# Redesigning a nanobody against an AMP-binding enzyme domain protein

The target is a bacterial AMP-binding enzyme C-terminal domain-containing protein.

Target sequence: MVEGRLDNGFISGGENIQPEAIEQRLVDHPSVAQALVVPVPHPEWGERPVAFIDWHGETVTEQALSAWVRETLPGFIVPDAWLAWPPGVGFKPSRKQFSELARAHANLAV

Starting nanobody, numbered sequentially like the target: QVQLVESGGGLVQPGRSLRLSCAASGYTFGSAGMAWYRQAPGKQRELVASINIFGITNYADSVKGRFTISRDNGKNTVYLQMNSLKPEDTAVYYCNVVSTDYWGQGTQVTVSS

Predicted starting complex, target first:
């Protein structure tokens, strides 16, 4: 896969997922200020979408955001996991940095 | 300002059960990886149990089958159910957000006749 200037899409369970489609749907929610979606390796399903959420203030539940995404997008696209926006990354966020952060939470502690 | 607070420790007889809780303020766990560690006097801190971003769990061999890690994201809380406690489980138990320096101050568990 060529990186950088190419499409951020990834394959999950045989389906092509475009992270930007999920991100656009999430930011339509009145409580969501920013969203960034990254693929994270899953032991059973290949890669699965994981969403970072930056809130406008009051949060809503993960179940509510999942239902929000499902209202307009297929079920397979709904993120499996939800993370708070990391502190201190606002000046130069990148999908690579967010992917590394999300992958750290997929590791089992030793 | 992130604070993790463990609770539920105490003095119990062998064979009994305890349930530890770790609640956060100033931080929403979400699906973040969480772990329980313990440290007995004179020993290094060791992993007891962890749960990752997808809910997959891992346990130290010494606690498998007796301890269960779980979480309730609605309550921003992580639990450690400790059954069939043994004197060897005596330690201070700490919760931690995986891959961060966010640690609780610990809760003492003492298993003694």
């Amino acid at each position: 896969m060529v990186e950088g200037r190419l499409d951020n899409g990834f394959i999950s369970g045989g389906e092509n997922i475009q992270p930007e489609a999920i991100e656009q749907r999430l930011v339509d929610h009145p409580s969501v200020a920013q969203a960034l979606v990254v693929p994270v390796p899953h032991p059973e399903w290949g890669e699965r979408p994981v969403a970072f959420i930056d809130w406008h203030g009051e949060t809503v539940t993960e179940q509510a955001l999942s239902a929000w995404v499902r209202e307009t997008l297929p079920g397979f696209i709904v993120p499996d996991a939800w993370l708070a926006w990391p502190p201190g990354v606002g000046f130069k966020p990148s999908r690579k940095q967010f992917s590394e952060l999300a992958r750290a939470h997929a590791n089992l502690a030793v | 300002q992130v604070q993790l607070v463990e609770s539920g420790g105490g003095l119990v007889q062998p064979g009994r059960s305890l349930r530890l809780s770790c609640a956060a303020s100033g931080y929403t766990f979400g699906s973040a990886g969480m772990a329980w560690y313990r440290q007995a006097p004179g020993k290094q801190r060791e992993l007891v149990a962890s749960i990752n971003i997808f809910g997959i769990t891992n346990y130290a061999d010494s606690v498998k089958g007796r301890f269960t890690i779980s979480r309730d994201n609605g309550k921003n809380t992580v639990y450690l159910q400790m059954n069939s406690l043994k004197p060897e489980d005596t330690a201070v138990y700490y919760c931690n957000v995986v891959s961060t320096d966010y640690w609780g101050q610990g809760t003492q568990v003492t298993v003694s006749s």

All structures here are predictions, and every verdict on binding comes from scoring their interfaces, with nothing measured.

1. G33S has a large negative predicted effect. In the parent (the best design so far), G33 in CDR1 hydrogen bonds through its backbone to the target's helical H105. Serine keeps that backbone group, yet the nanobody finds no reliable pose. The contacts alone do not explain why.

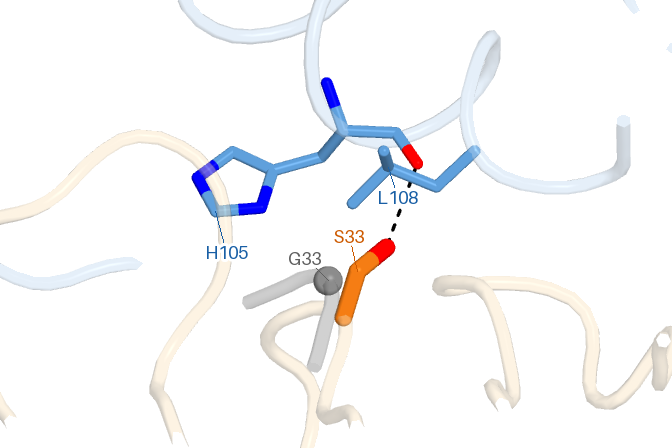
G33S beside target H105 and L108, with the old side chain in gray, the new one in orange and target residues in blue. In every panel, a dashed line is a polar contact in that particular model; the text follows the consensus of the predictions, so the two can differ.

2. I53V is computed to be strongly unfavorable. I53 in CDR2 sits against target V50, A81, L83, H105 and A106, a largely nonpolar pocket between strands and helix, and shares a backbone hydrogen bond with H105. Valine is one carbon smaller and may underfill the pocket. No dependable complex emerges.

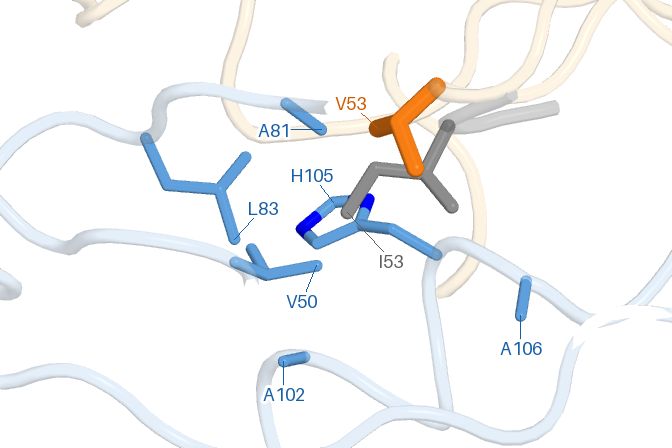
I53V laid onto the parent's pose, with target V50, A81, L83 and H105.

3. S31Y is far inferior by the score. The parent's S31, in CDR1, rests on target A81 and makes two hydrogen bonds to the backbone of W82. Tyrosine leaves the binding mode uncertain, perhaps because a large ring cannot tuck against a strand as serine does.

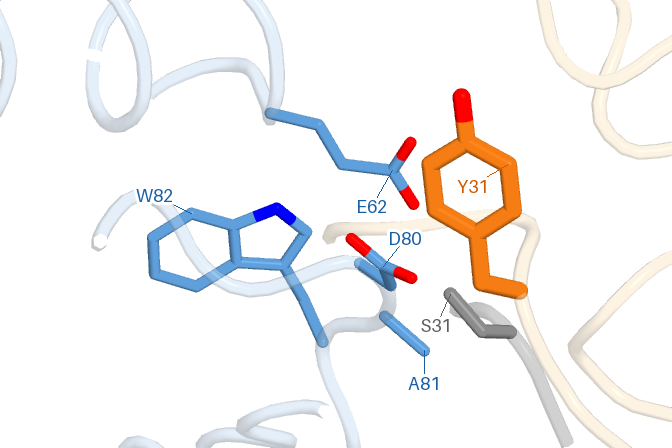
S31Y near target E62, D80, A81 and W82.

4. For G33S+F54W+S99D, the predicted effect is negative. S33 adds hydrogen bonds to target H105 and contacts L108, so serine can fit here. W54 in CDR2 trades target R48 and V50 for P43, A106 and a hydrogen bond to the P41 backbone. D99 in CDR3 only grazes the target, while the nanobody's A32 and I56 lose their packing. The cost cannot be assigned to one mutation.

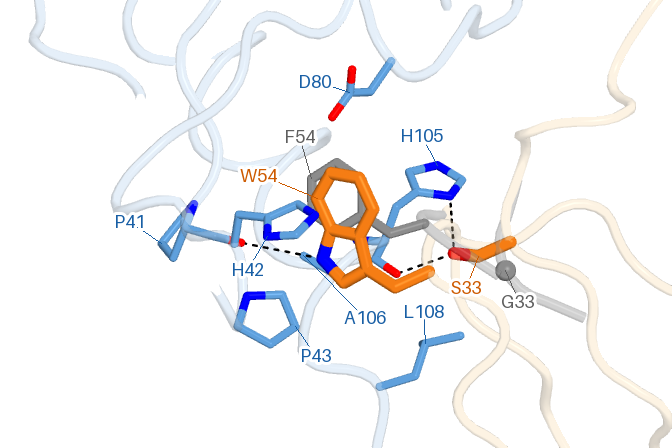
F54W and G33S with target P41, H42, P43, D80 and H105.

5. G33L+I53W+V98N is computed to be highly unfavorable, and no credible pose remains. V98 in CDR3 only brushes the target in the parent, whereas the other two positions both engage target H105. Tryptophan may overfill the pocket that holds isoleucine, though the three mutations cannot be separated.

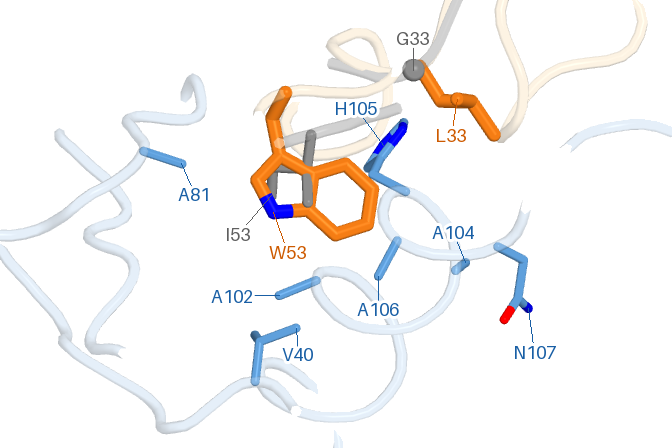
I53W and G33L overlaid on the parent's pose, near target V40, A81, H105 and A106.

6. N52L scores as far inferior. N52 in CDR2 hydrogen bonds to the backbone of target A106 and lies against A106 and L108. Leucine is similar in size but has no amide, and losing that polar anchor plausibly explains why the model cannot place the nanobody with confidence.

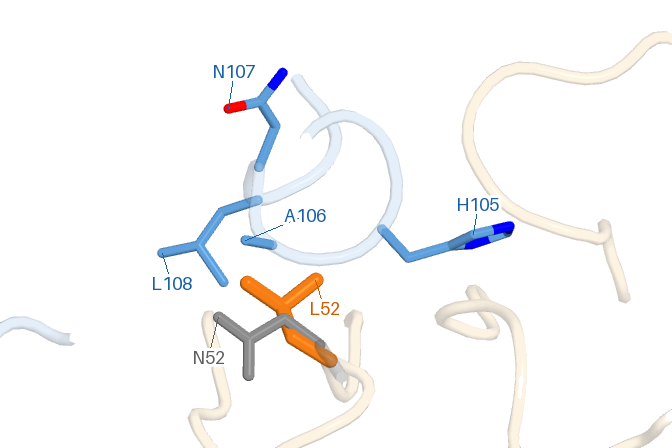
N52L on the parent's pose, with target A106, N107 and L108.

7. The predicted effect of S31V+S50G+F54D is strongly negative, with no trustworthy complex. Valine removes the hydroxyl beside the target's W82 strand, and glycine replaces a CDR2 serine that makes little contact. Aspartate replaces a ring that covers target V40, H42, R48, V50 and D80. A negative charge near D80 and two valines seems a poor match, but is only one suspect.

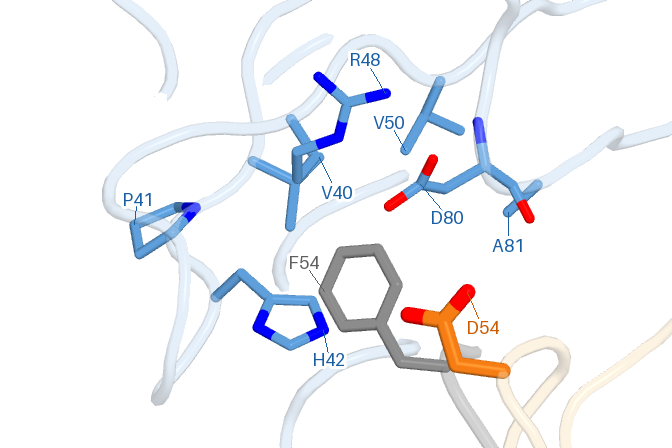
F54D superimposed on the parent's pose, among target V40, H42, R48, V50 and D80.

8. F54V alone is computed to be very unfavorable. Valine keeps the position nonpolar, but the pose again becomes unreliable. The phenylalanine spans five target residues, which suggests that this patch needs a broad side chain as well as a hydrophobic one.

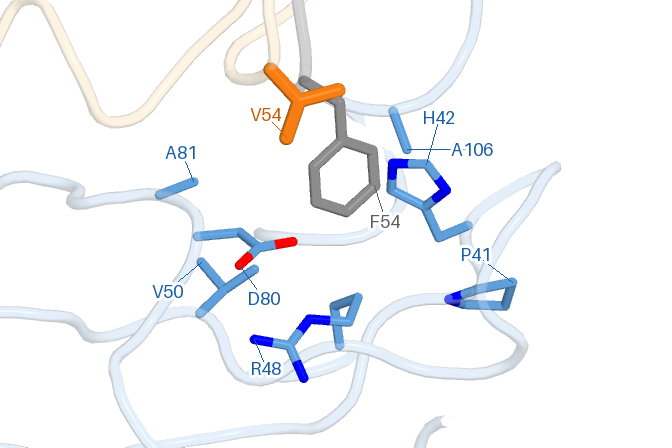
F54V placed on the parent's pose, with target H42, R48, V50 and D80.

9. S50G+T57V+S99L is inferior by the score. G50 and V57 in CDR2 make little or no contact, while L99 settles against target A104. The nanobody's S31 gains hydrogen bonds to target E62, but A32, L47 and I53 lose contact with target H105, A109 and L83, respectively. The new interactions apparently do not compensate.

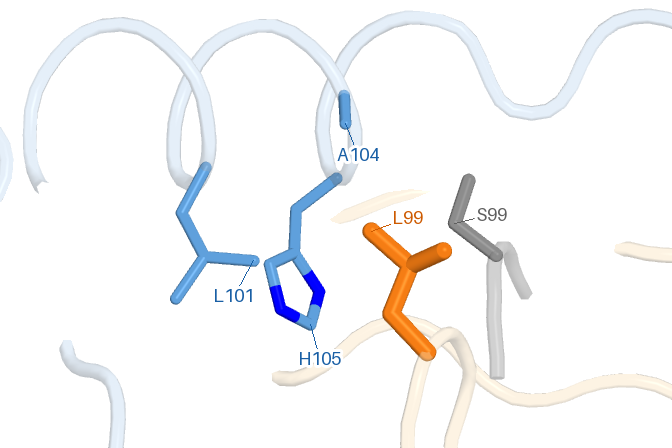
S99L beside target L101, A104 and H105.

10. I53F has a large negative predicted effect. Phenylalanine is hydrophobic like isoleucine, yet no convincing pose results. Together with the valine result, this suggests that the pocket around target V50, L83 and H105 is selective for size and shape.

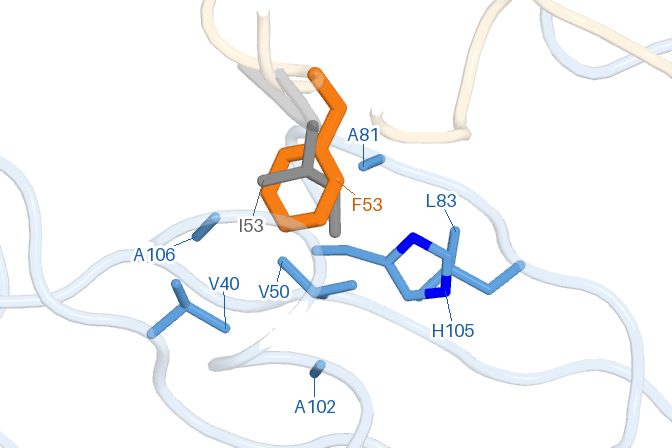
I53F with target V40, V50, A81, L83 and H105.

11. S31F+A32Y+S99G is computed to be strongly unfavorable, leaving the complex poorly defined. Two rings replace small CDR1 residues that lie against target A81 and H105, and CDR3 loses a marginal side chain. Crowding in CDR1 would be consistent with S31Y, although no mutation is isolated here.

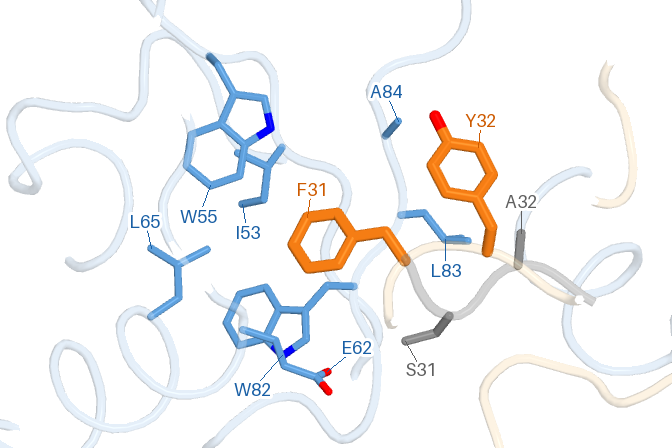
S31F and A32Y near the target's W55, E62, W82 and L83.

12. G33L+A35K+Y102N is about level with the parent by the score, and is not kept. L33 retains the backbone bond to target H105 and adds packing against it, as does the nanobody's V98. K35 and N102 make no steady contact, and A32, L47 and N58 each lose a packing partner. Position 33 evidently has room for a sizeable side chain.

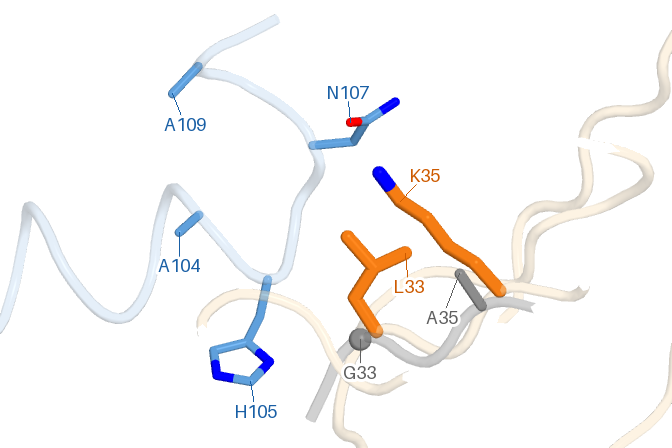
G33L and A35K with target A104, H105, N107 and A109.

13. For G33S+I53L+F54W, the predicted effect is strongly positive, and this becomes the parent. S33 keeps the backbone bond to target H105 and packs against it, while the nanobody's A32 loses that packing. L53 preserves all of isoleucine's contacts and adds target V40. W54 gives up target R48 but gains P41, P43 and A81, with a hydrogen bond to the P41 backbone, presumably from its ring NH. Design 4 shares two of these mutations, so I53L, the absence of S99D, or both may make the difference.

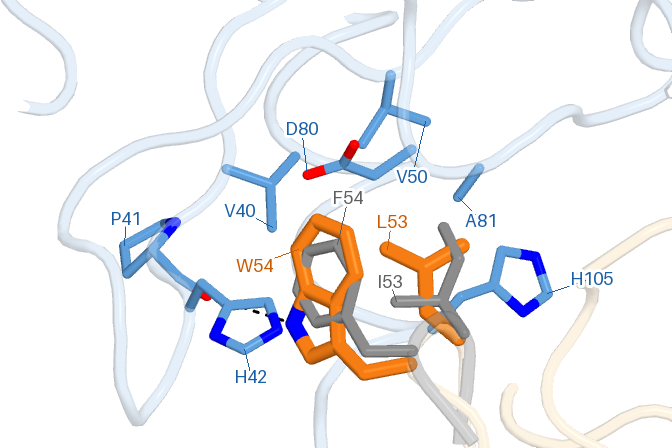
F54W and I53L among target V40, P41, H42, V50, A81 and H105.

14. A32D+W54I+V98M is far inferior to the new parent by the score, and has no reliable pose. Isoleucine can supply neither tryptophan's broad surface nor its hydrogen bond to target P41, echoing F54V. Aspartate also brings charge near target W82 and L83, and methionine alters a contact with A109, so the cause may be shared.

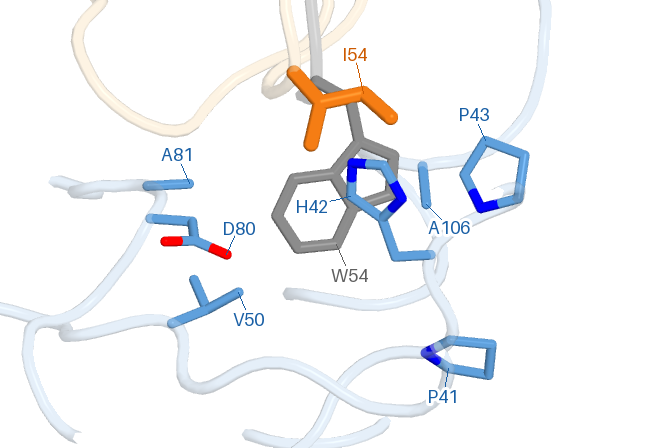
W54I laid onto the parent's pose, with target P41, H42, P43, V50 and D80.

15. S33H is computed to be favorable and is carried forward. Histidine keeps both interactions with target H105 and extends to V110. The nanobody's N52 gains a hydrogen bond to the target's N107 backbone, W54 adds A106, and V98 moves from A109 to V110, while L47 loses A109. The ring appears to help seat the target's C-terminal tail.

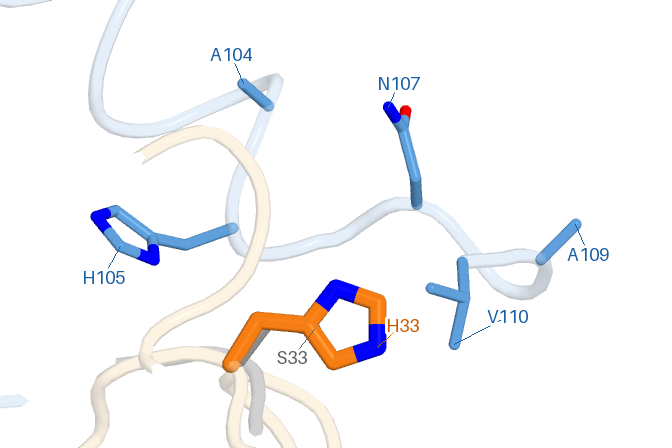
S33H beside target H105, N107, A109 and V110.

16. The predicted effect of H33N+L53Y+W54V is large and negative. Three central residues change together, and the model settles on no clear complex. Asparagine may fall short of target V110, while an aromatic at nanobody position 53 and valine at 54 each resemble earlier unfavorable single mutations.

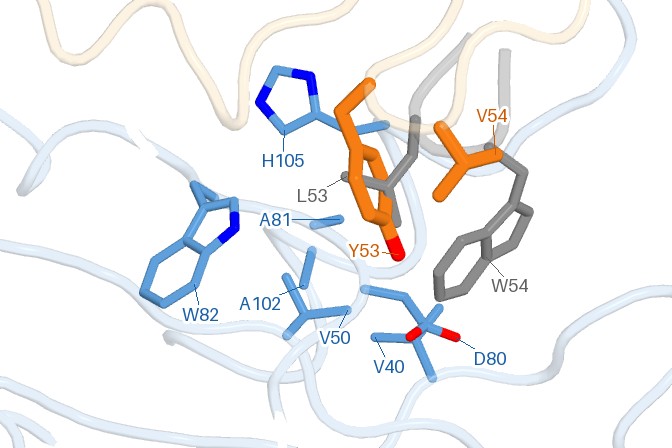
W54V and L53Y overlaid on the parent's pose, with target V40, V50, D80, A81 and H105.

17. F29Y+S50P+L53R is computed to be highly unfavorable, again without a dependable pose. F29 in CDR1 and S50 only skim the target, whereas L53 fills the pocket by target V50 and L83. Burying arginine's charge there is a likely cost, though proline could also distort the start of CDR2.

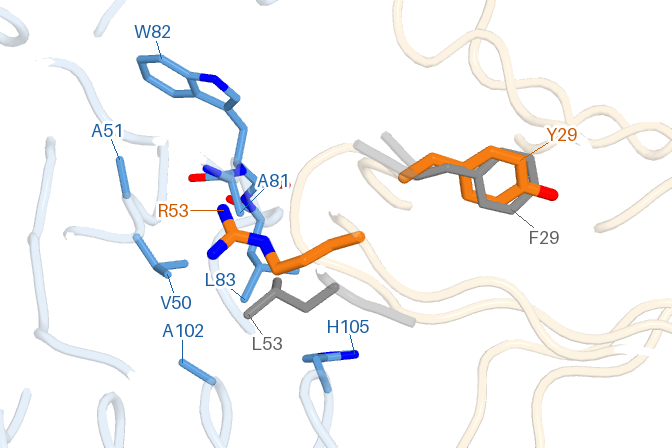
L53R and F29Y on the parent's pose, near target V50, A81, W82, L83 and H105.

The best overall is design 15, which carries G33H+I53L+F54W relative to the start. It is far superior to the starting nanobody by the score, and its interface is predicted with confidence.

Final sequence: QVQLVESGGGLVQPGRSLRLSCAASGYTFGSAHMAWYRQAPGKQRELVASINLWGITNYADSVKGRFTISRDNGKNTVYLQMNSLKPEDTAVYYCNVVSTDYWGQGTQVTVSS

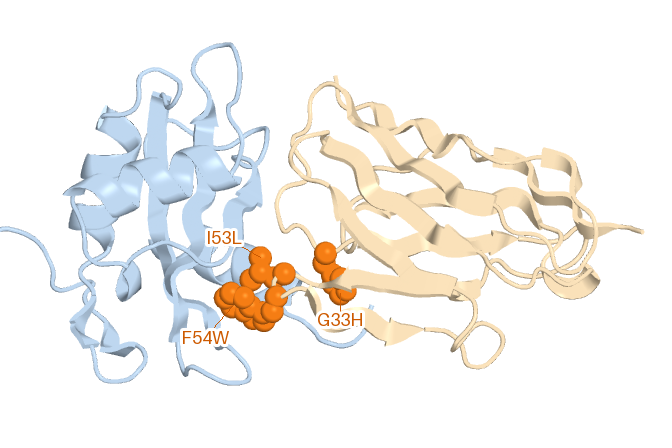
The final complex, with the target in pale blue, the nanobody in pale orange and the changed side chains as orange spheres.

For this target, the predictions favor an interface built on nanobody positions 52 to 54, supported by 31 and 33. Position 53 suits a medium aliphatic side chain, leucine in the best design, in the pocket of target V40, V50, A81, L83, H105 and A106. Position 54 suits a large aromatic, with tryptophan covering target V40 to P43 and bonding to the P41 backbone. Asparagine at 52 and a small serine at 31 provide hydrogen bonds to the target's backbone, at A106 and N107 and at W82, respectively. Position 33 depends more on context, with histidine favored for engaging target H105 and V110.

The predictions argue against valine or an aromatic at 53, a smaller side chain at 54, a ring at 31, and leucine in place of the amide at 52. Charges at 53 and 54 also look unpromising, though they appear only alongside other mutations.